Target, a RelE/StbE-family mRNA interferase toxin from Azospirillum: MAPPFGPVVARFEPVDEFQRLYRHYKDDHPGIVEPFHTFVRCKIQRPPADLPRSMRDHHLTGDLTGFRECHLAADILLIYTDKNNVVRPLLICQHDDLYGPRGKAMKKRIREFSER

Starting binder, a 93-residue minibinder: QEEKEGKASKDNFKFLIDVLYDYYKLKGENVDDYGEMLEEVKEVLKSYRREINERFLELFLELFLEEIRKNTDPEEVLEKVFEKLEEEAKKEQ

Predicted starting complex, target first:
Amino acid sequence: MAPPFGPVVARFEPVDEFQRLYRHYKDDHPGIVEPFHTFVRCKIQRPPADLPRSMRDHHLTGDLTGFRECHLAADILLIYTDKNNVVRPLLICQHDDLYGPRGKAMKKRIREFSER
Amino acid sequence: QEEKEGKASKDNFKFLIDVLYDYYKLKGENVDDYGEMLEEVKEVLKSYRREINERFLELFLELFLEEIRKNTDPEEVLEKVFEKLEEEAKKEQ
């Protein structure tokens, strides 16, 4: 069936692999469900709302300039872009995956997902 | 080009409905009250269209409510809703 939505620019476009990553994280960390629901609501409403302060939403710097980070839990990060009026969730990772000894690999993964 | 955009939008829509369903299942043991969930489904539909056909919106929400009361699997619910919408679209042609 042709989708009833027609050709319209969607505000919310997760990368293809994000859906599988989210389901994986949800299974192990069901506490991310409520914060991610908040993320979606804030981003899809018109006009978009700022995320709650508790999610510590902010721009990344350095090698990750152009990406944003918010927290789905104290140690679980959502990496995304929000530009040209389109929000693209890229991946979910743990804090140490990005800021610990494996951080170079995670930065590479973030860049790779952004190109999809 | 339009086929790619249509498929991506449908996949993203299904994903967002799964996110809503997970949230309401987690919270809500309680609810025979689909009203709040239906309002959010409505907002998701509006996020993929600049203008929405009101008859389509009413039909989608009616079918969605009917199916979600029968079935606890949101993927099966959406498949049946889309199947019925496709049948209606063919009759109107």

The site on the target has a helical face, including Phe18, Tyr22, Phe36, His37 and Arg41, and a loop region running from Pro4 to Pro14. The binder meets it mainly with helices 1 and 2. All structures and binding effects here are computed, not measured. Each mutant is compared with the baseline, the best binder so far, beginning with the starting sequence.

## Mutant 1

Once F13Y, F15H, L20Y and R49I are in the sequence, predicted affinity is much lower, and no reliable pose emerges. In the baseline, binder Phe15 nestles among target Pro14, Phe18, Gln19, Tyr22 and Phe36. A smaller, polar histidine probably suits this largely aromatic patch poorly, but the changes cannot be judged separately.

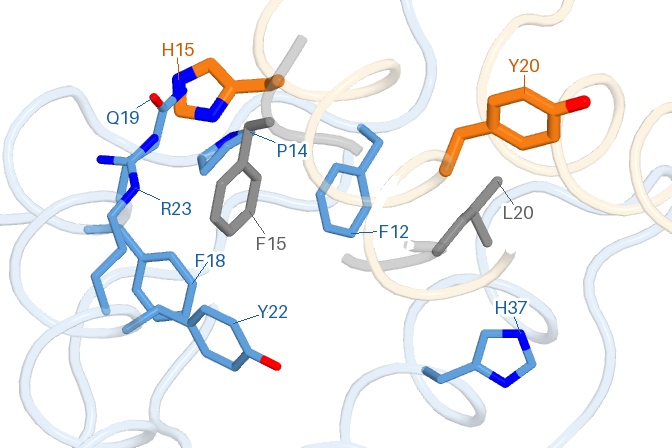
F15H and L20Y overlaid on the baseline pose near target Phe18, Tyr22 and His37, with old side chains gray, new ones orange and target residues blue. Each close-up shows one of several predicted models, with close polar atoms joined by dashes; the text counts only contacts that most of the models share.

## Mutant 2

With V19I in place, predicted binding falls. Valine, on helix 1, touches target Phe36; isoleucine also reaches Phe12 and His37. However, the binder shifts, and its Leu16 leaves target Val40. The extra methyl group may crowd a snug spot.

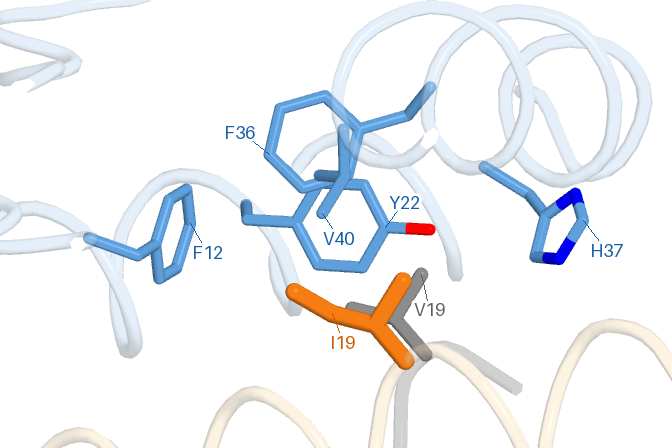
V19I near target Phe12, Phe36 and His37.

## Mutant 3

Note on L16F, Y23Q, L45A and R49S: predicted binding goes down. Binder position 16 keeps target Val40 but loses Phe12, while position 23 keeps its partners. The shortened residues 45 and 49 release target Phe5 and Pro4, so a weaker hold on the loop may contribute.

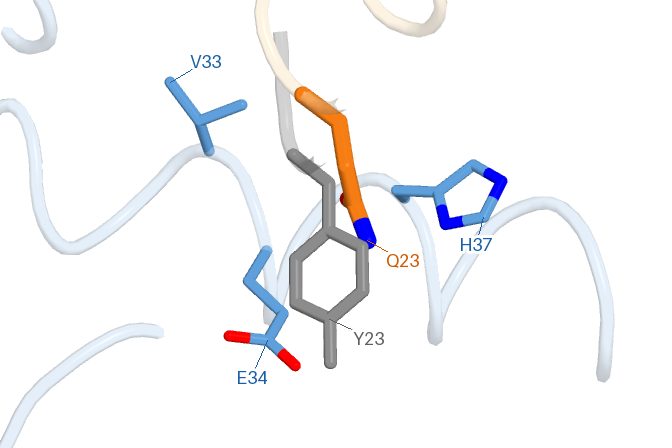
Y23Q near target Val33, Glu34 and His37.

## Mutant 4

The combination of L20Y, L26E, K27L and Y48H strongly disfavors modelled binding, leaving the pose uncertain. It puts a charge where binder Leu26 meets nonpolar target Val33, and shortens the residue that hydrogen-bonds to the target's Phe12 backbone. Either could be costly.

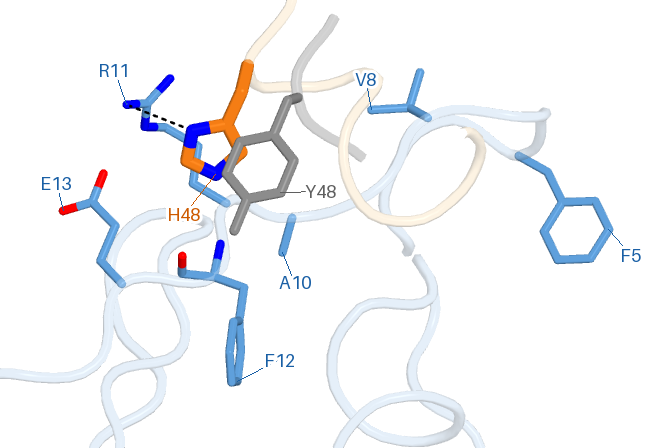
Y48H near target Ala10, Arg11 and Phe12.

## Mutant 5

If we introduce F15Q, V19W, L26R and E86I, we predict much looser binding, with no dependable pose. Helix 1 loses its aromatic ring at 15, gains bulk opposite target Phe36 and brings a charge to target Val33. Any of these might disrupt the nonpolar fit.

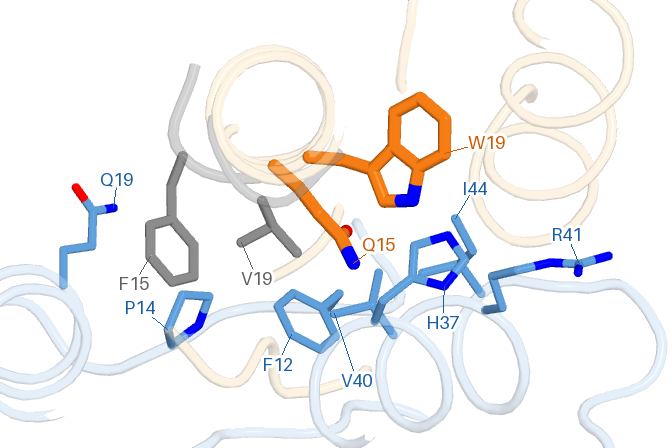
F15Q and V19W overlaid on the baseline pose near target Phe12, Pro14 and His37.

## Mutant 6

Once K46R is in the sequence, predicted affinity is essentially unchanged. This helix 2 position stays positive, and neither side chain makes lasting contact with the target. The baseline keeps lysine.

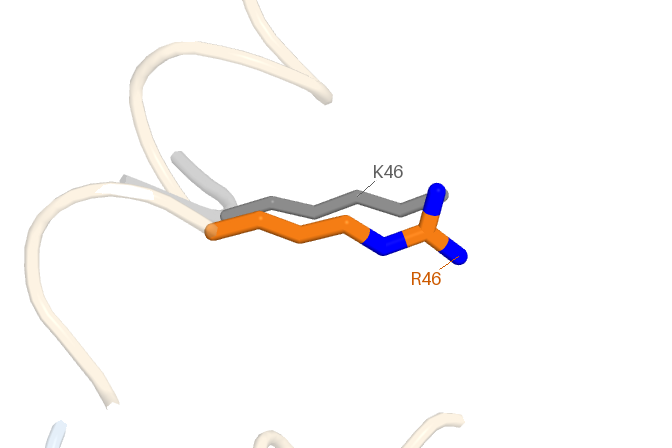
K46R, with no target residue close enough to draw.

## Mutant 7

With Y23M in place, modelled binding falls. Methionine still lies against target Glu34 and His37, but the binder moves, and its Glu40 no longer packs against that histidine. A flat, rigid ring may position helix 1 better than a flexible chain.

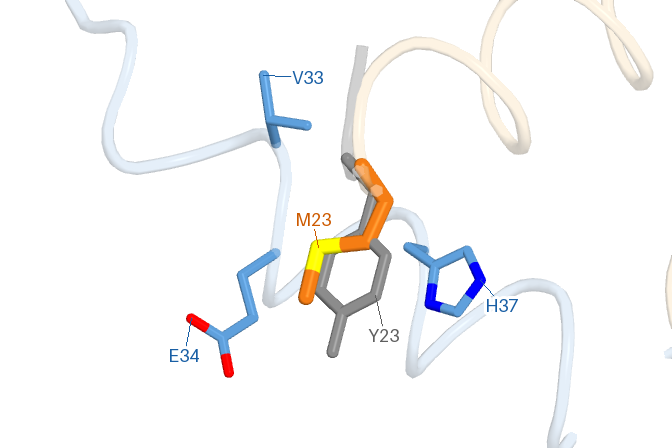
Y23M near target Val33, Glu34 and His37.

## Mutant 8

Note on N12D: predicted binding goes down sharply, and no convincing pose remains. Binder Asn12 rests on target Pro14. Aspartate is almost the same size, so its charge is the likely problem, perhaps because target Glu13 is nearby.

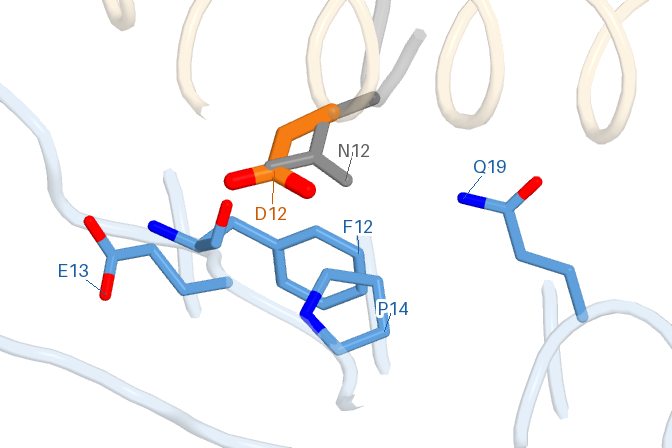
N12D near target Glu13, Pro14 and Gln19.

## Mutant 9

E40Q, on helix 2, strongly disfavors predicted binding and leaves the pose unresolved. Binder Glu40 hydrogen-bonds to target His37 and forms a salt bridge with target Arg41. Glutamine has a similar shape but no charge, suggesting that the salt bridge matters.

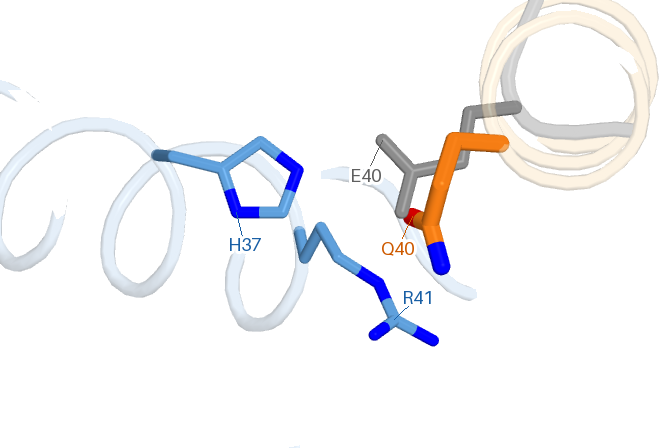
E40Q overlaid on the baseline pose near target His37 and Arg41.

## Mutant 10

If we introduce V44I, K46R, E54K and A89L, we predict tighter binding. Binder residue 44 still touches the target's Ile44, now with more nonpolar surface; the others make no persistent target contact. The pose shifts, giving binder Glu51 a salt bridge to target Arg11 while loosening some other loop contacts. No single change can take the credit, and all four enter the baseline.

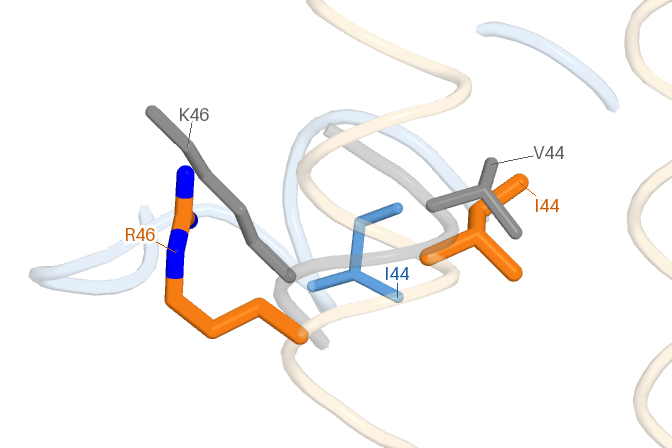
V44I and K46R, with target Ile44.

## Mutant 11

Once Y23T is in the sequence, expected affinity is lower. Threonine keeps target His37 but loses Glu34, and the binder shifts. As with methionine, the broad tyrosine ring seems to be missed.

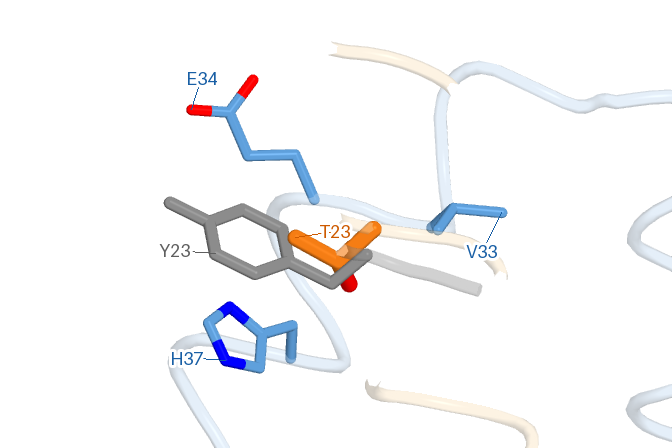
Y23T near target Val33, Glu34 and His37.

## Mutant 12

With F15Y, V19S, Y23R and E40S in place, predicted binding falls steeply, and no pose is trustworthy. Helix 1 becomes more polar where it meets target Phe36 and its neighbors, and binder position 40 loses its carboxylate. Their separate costs are unknown.

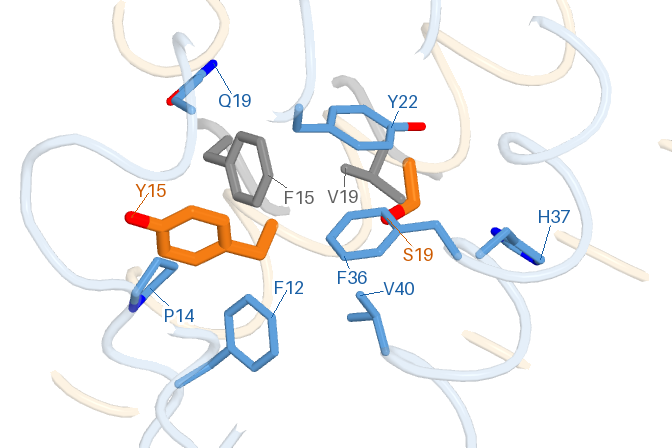
F15Y and V19S near target Tyr22, Phe36 and His37.

## Mutant 13

Note on D11L, F15W, D22E and L26R: modelled binding goes far down, without a settled pose. Tryptophan may overfill the space around binder Phe15. The mutant also lengthens the binder's salt-bridge partner for target Lys26 and puts a charge opposite target Val33.

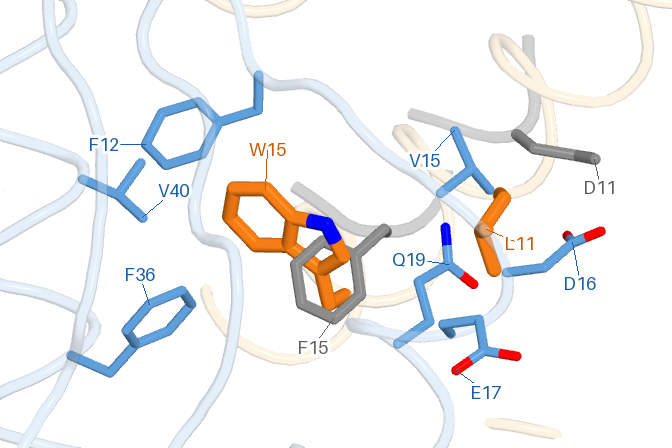
F15W and D11L overlaid on the baseline pose near target Phe12, Gln19 and Phe36.

## Mutant 14

E43M, on helix 2, favors predicted binding. Glutamate lies against target Ile44 and Gln45; methionine keeps only Ile44, a nonpolar partner that plausibly prefers it to a charge. Binder Ile44 loses that same partner, while binder Asp22 and Arg46 pick up target Val33 and Gly6, respectively. Met43 joins the baseline.

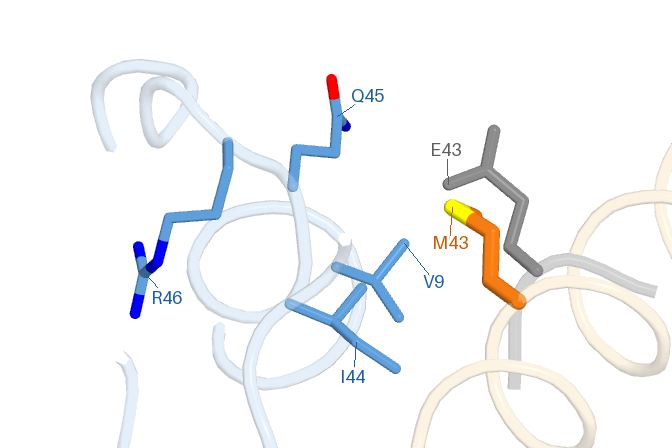
E43M near target Val9, Ile44 and Gln45.

## Mutant 15

If we introduce N12L, F15Y, L26A and E58K, we expect much looser binding, and the binder cannot be placed reliably. Leucine cannot make the hydrogen bond that binder Asn12 now forms with target Gln19. Tyrosine adds a hydroxyl in the aromatic patch, and alanine offers target Val33 less surface. Each may contribute.

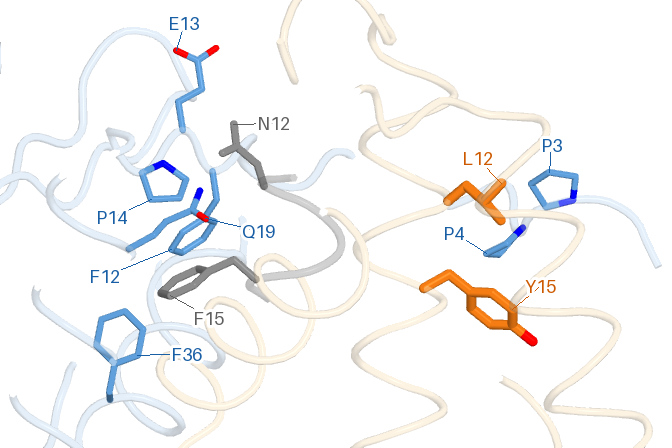
F15Y and N12L overlaid on the baseline pose near target Pro14, Gln19 and Phe36.

## Mutant 16

Once Y48F is in the sequence, predicted affinity is much lower. Removing the hydroxyl costs helix 2 its hydrogen bond to the target's Phe12 backbone, which the ring now only grazes. Binder Ser47, Arg49 and Glu51 also lose loop contacts, so this bond appears to steady the whole region.

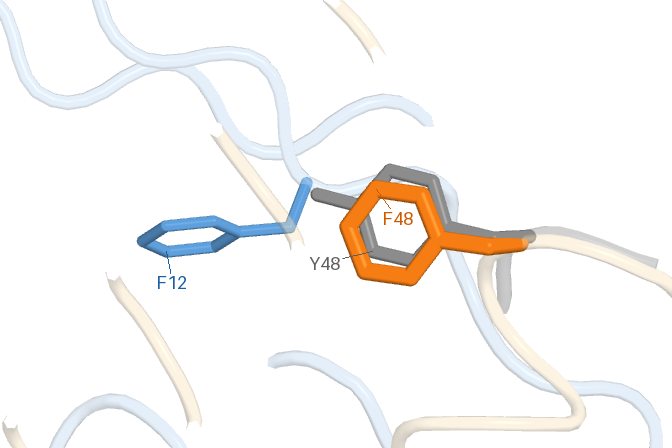
Y48F beside target Phe12.

## Mutant 17

With S47A in place, computed binding falls. Binder Ser47 hydrogen-bonds to the target's Ala10 backbone, whereas alanine merely brushes the loop. Binder Glu51 also stops packing against target Arg11. Again, a hydroxyl seems to secure the loop.

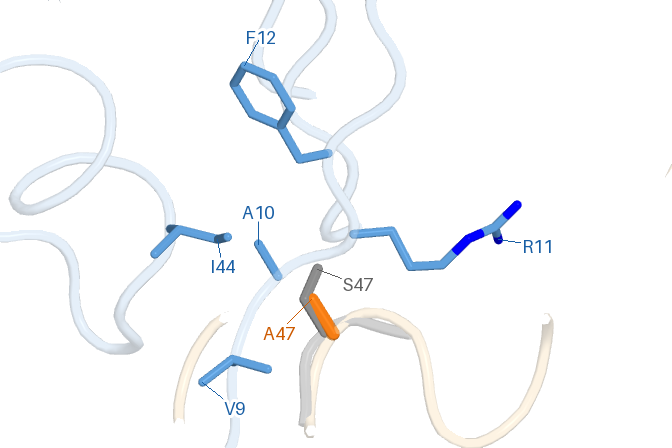
S47A near target Val9, Ala10 and Arg11.

## Mutant 18

Note on E40I: predicted binding goes down greatly. Isoleucine touches target Arg41, but both the salt bridge and the hydrogen bond to target His37 disappear. Together with E40Q, this suggests that the position needs a negative charge.

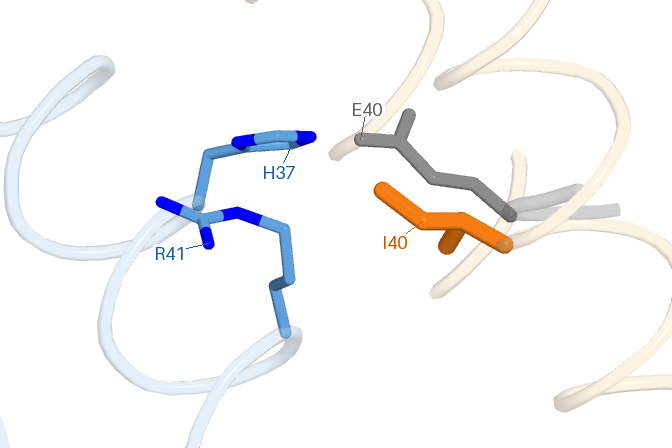
E40I near target His37 and Arg41.

## Mutant 19

V19I, on the present baseline, strongly disfavors modelled binding. Both side chains touch target Phe36 and His37, so the local contacts do not explain the drop. Elsewhere, binder Asn12 loses its hydrogen bond to target Gln19, and binder Asp22 stops packing against target Lys26 and Val33. The added bulk may nudge helix 1.

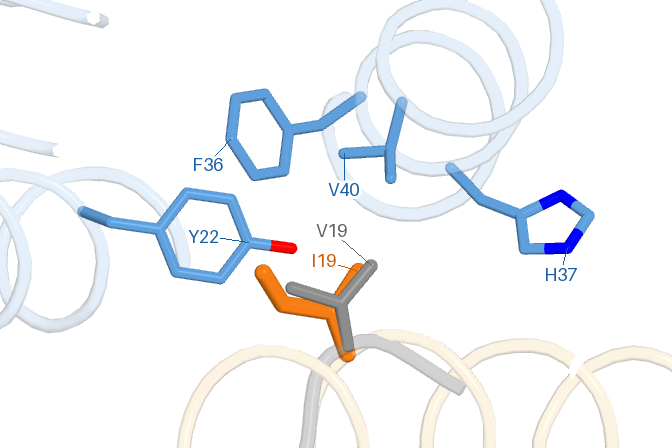
V19I near target Tyr22, Phe36 and His37.

## The final design

The best design overall is mutant 14: QEEKEGKASKDNFKFLIDVLYDYYKLKGENVDDYGEMLEEVKMILRSYRREINKRFLELFLELFLEEIRKNTDPEEVLEKVFEKLEEELKKEQ

It carries E43M, V44I, K46R, E54K and A89L. Its interface is modelled with confidence, and its predicted binding is far better than that of the starting binder.

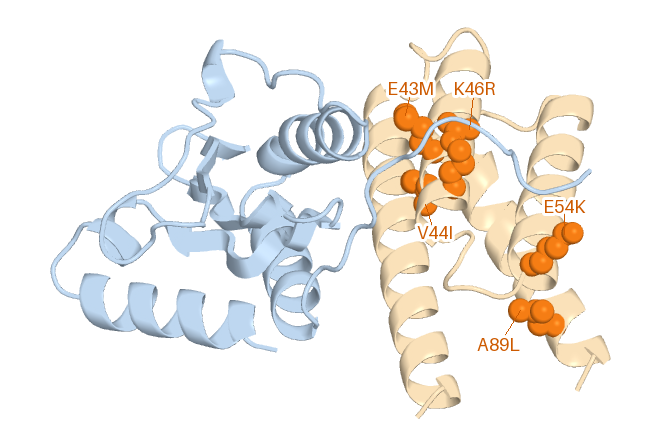
The final complex, with the target pale blue, the binder pale orange and side chains that differ from the start as orange spheres.

Against the target's helical face, the predictions favor a close fit from binder helix 1: neutral Asn12 beside target Pro14 and Gln19, small Val19 against target Phe36, and the Tyr23 ring over target Glu34 and His37. Binder Phe15, Leu16 and Leu26 supply further nonpolar contact, and Asp22 pairs with target Lys26, although these positions were changed only in combinations.

On helix 2, the predictions favor negative Glu40 facing target His37 and Arg41, nonpolar Met43 against target Ile44, and hydroxyls on Ser47 and Tyr48 for the target's loop backbone. Binder Arg46, Arg49 and Glu51 extend the hold on that loop, though none is shown to help on its own.

The changes to avoid, by these predictions, are a negative charge at binder position 12, extra bulk at 19, loss of the ring at 23, loss of the charge at 40 and removal of either hydroxyl at 47 or 48.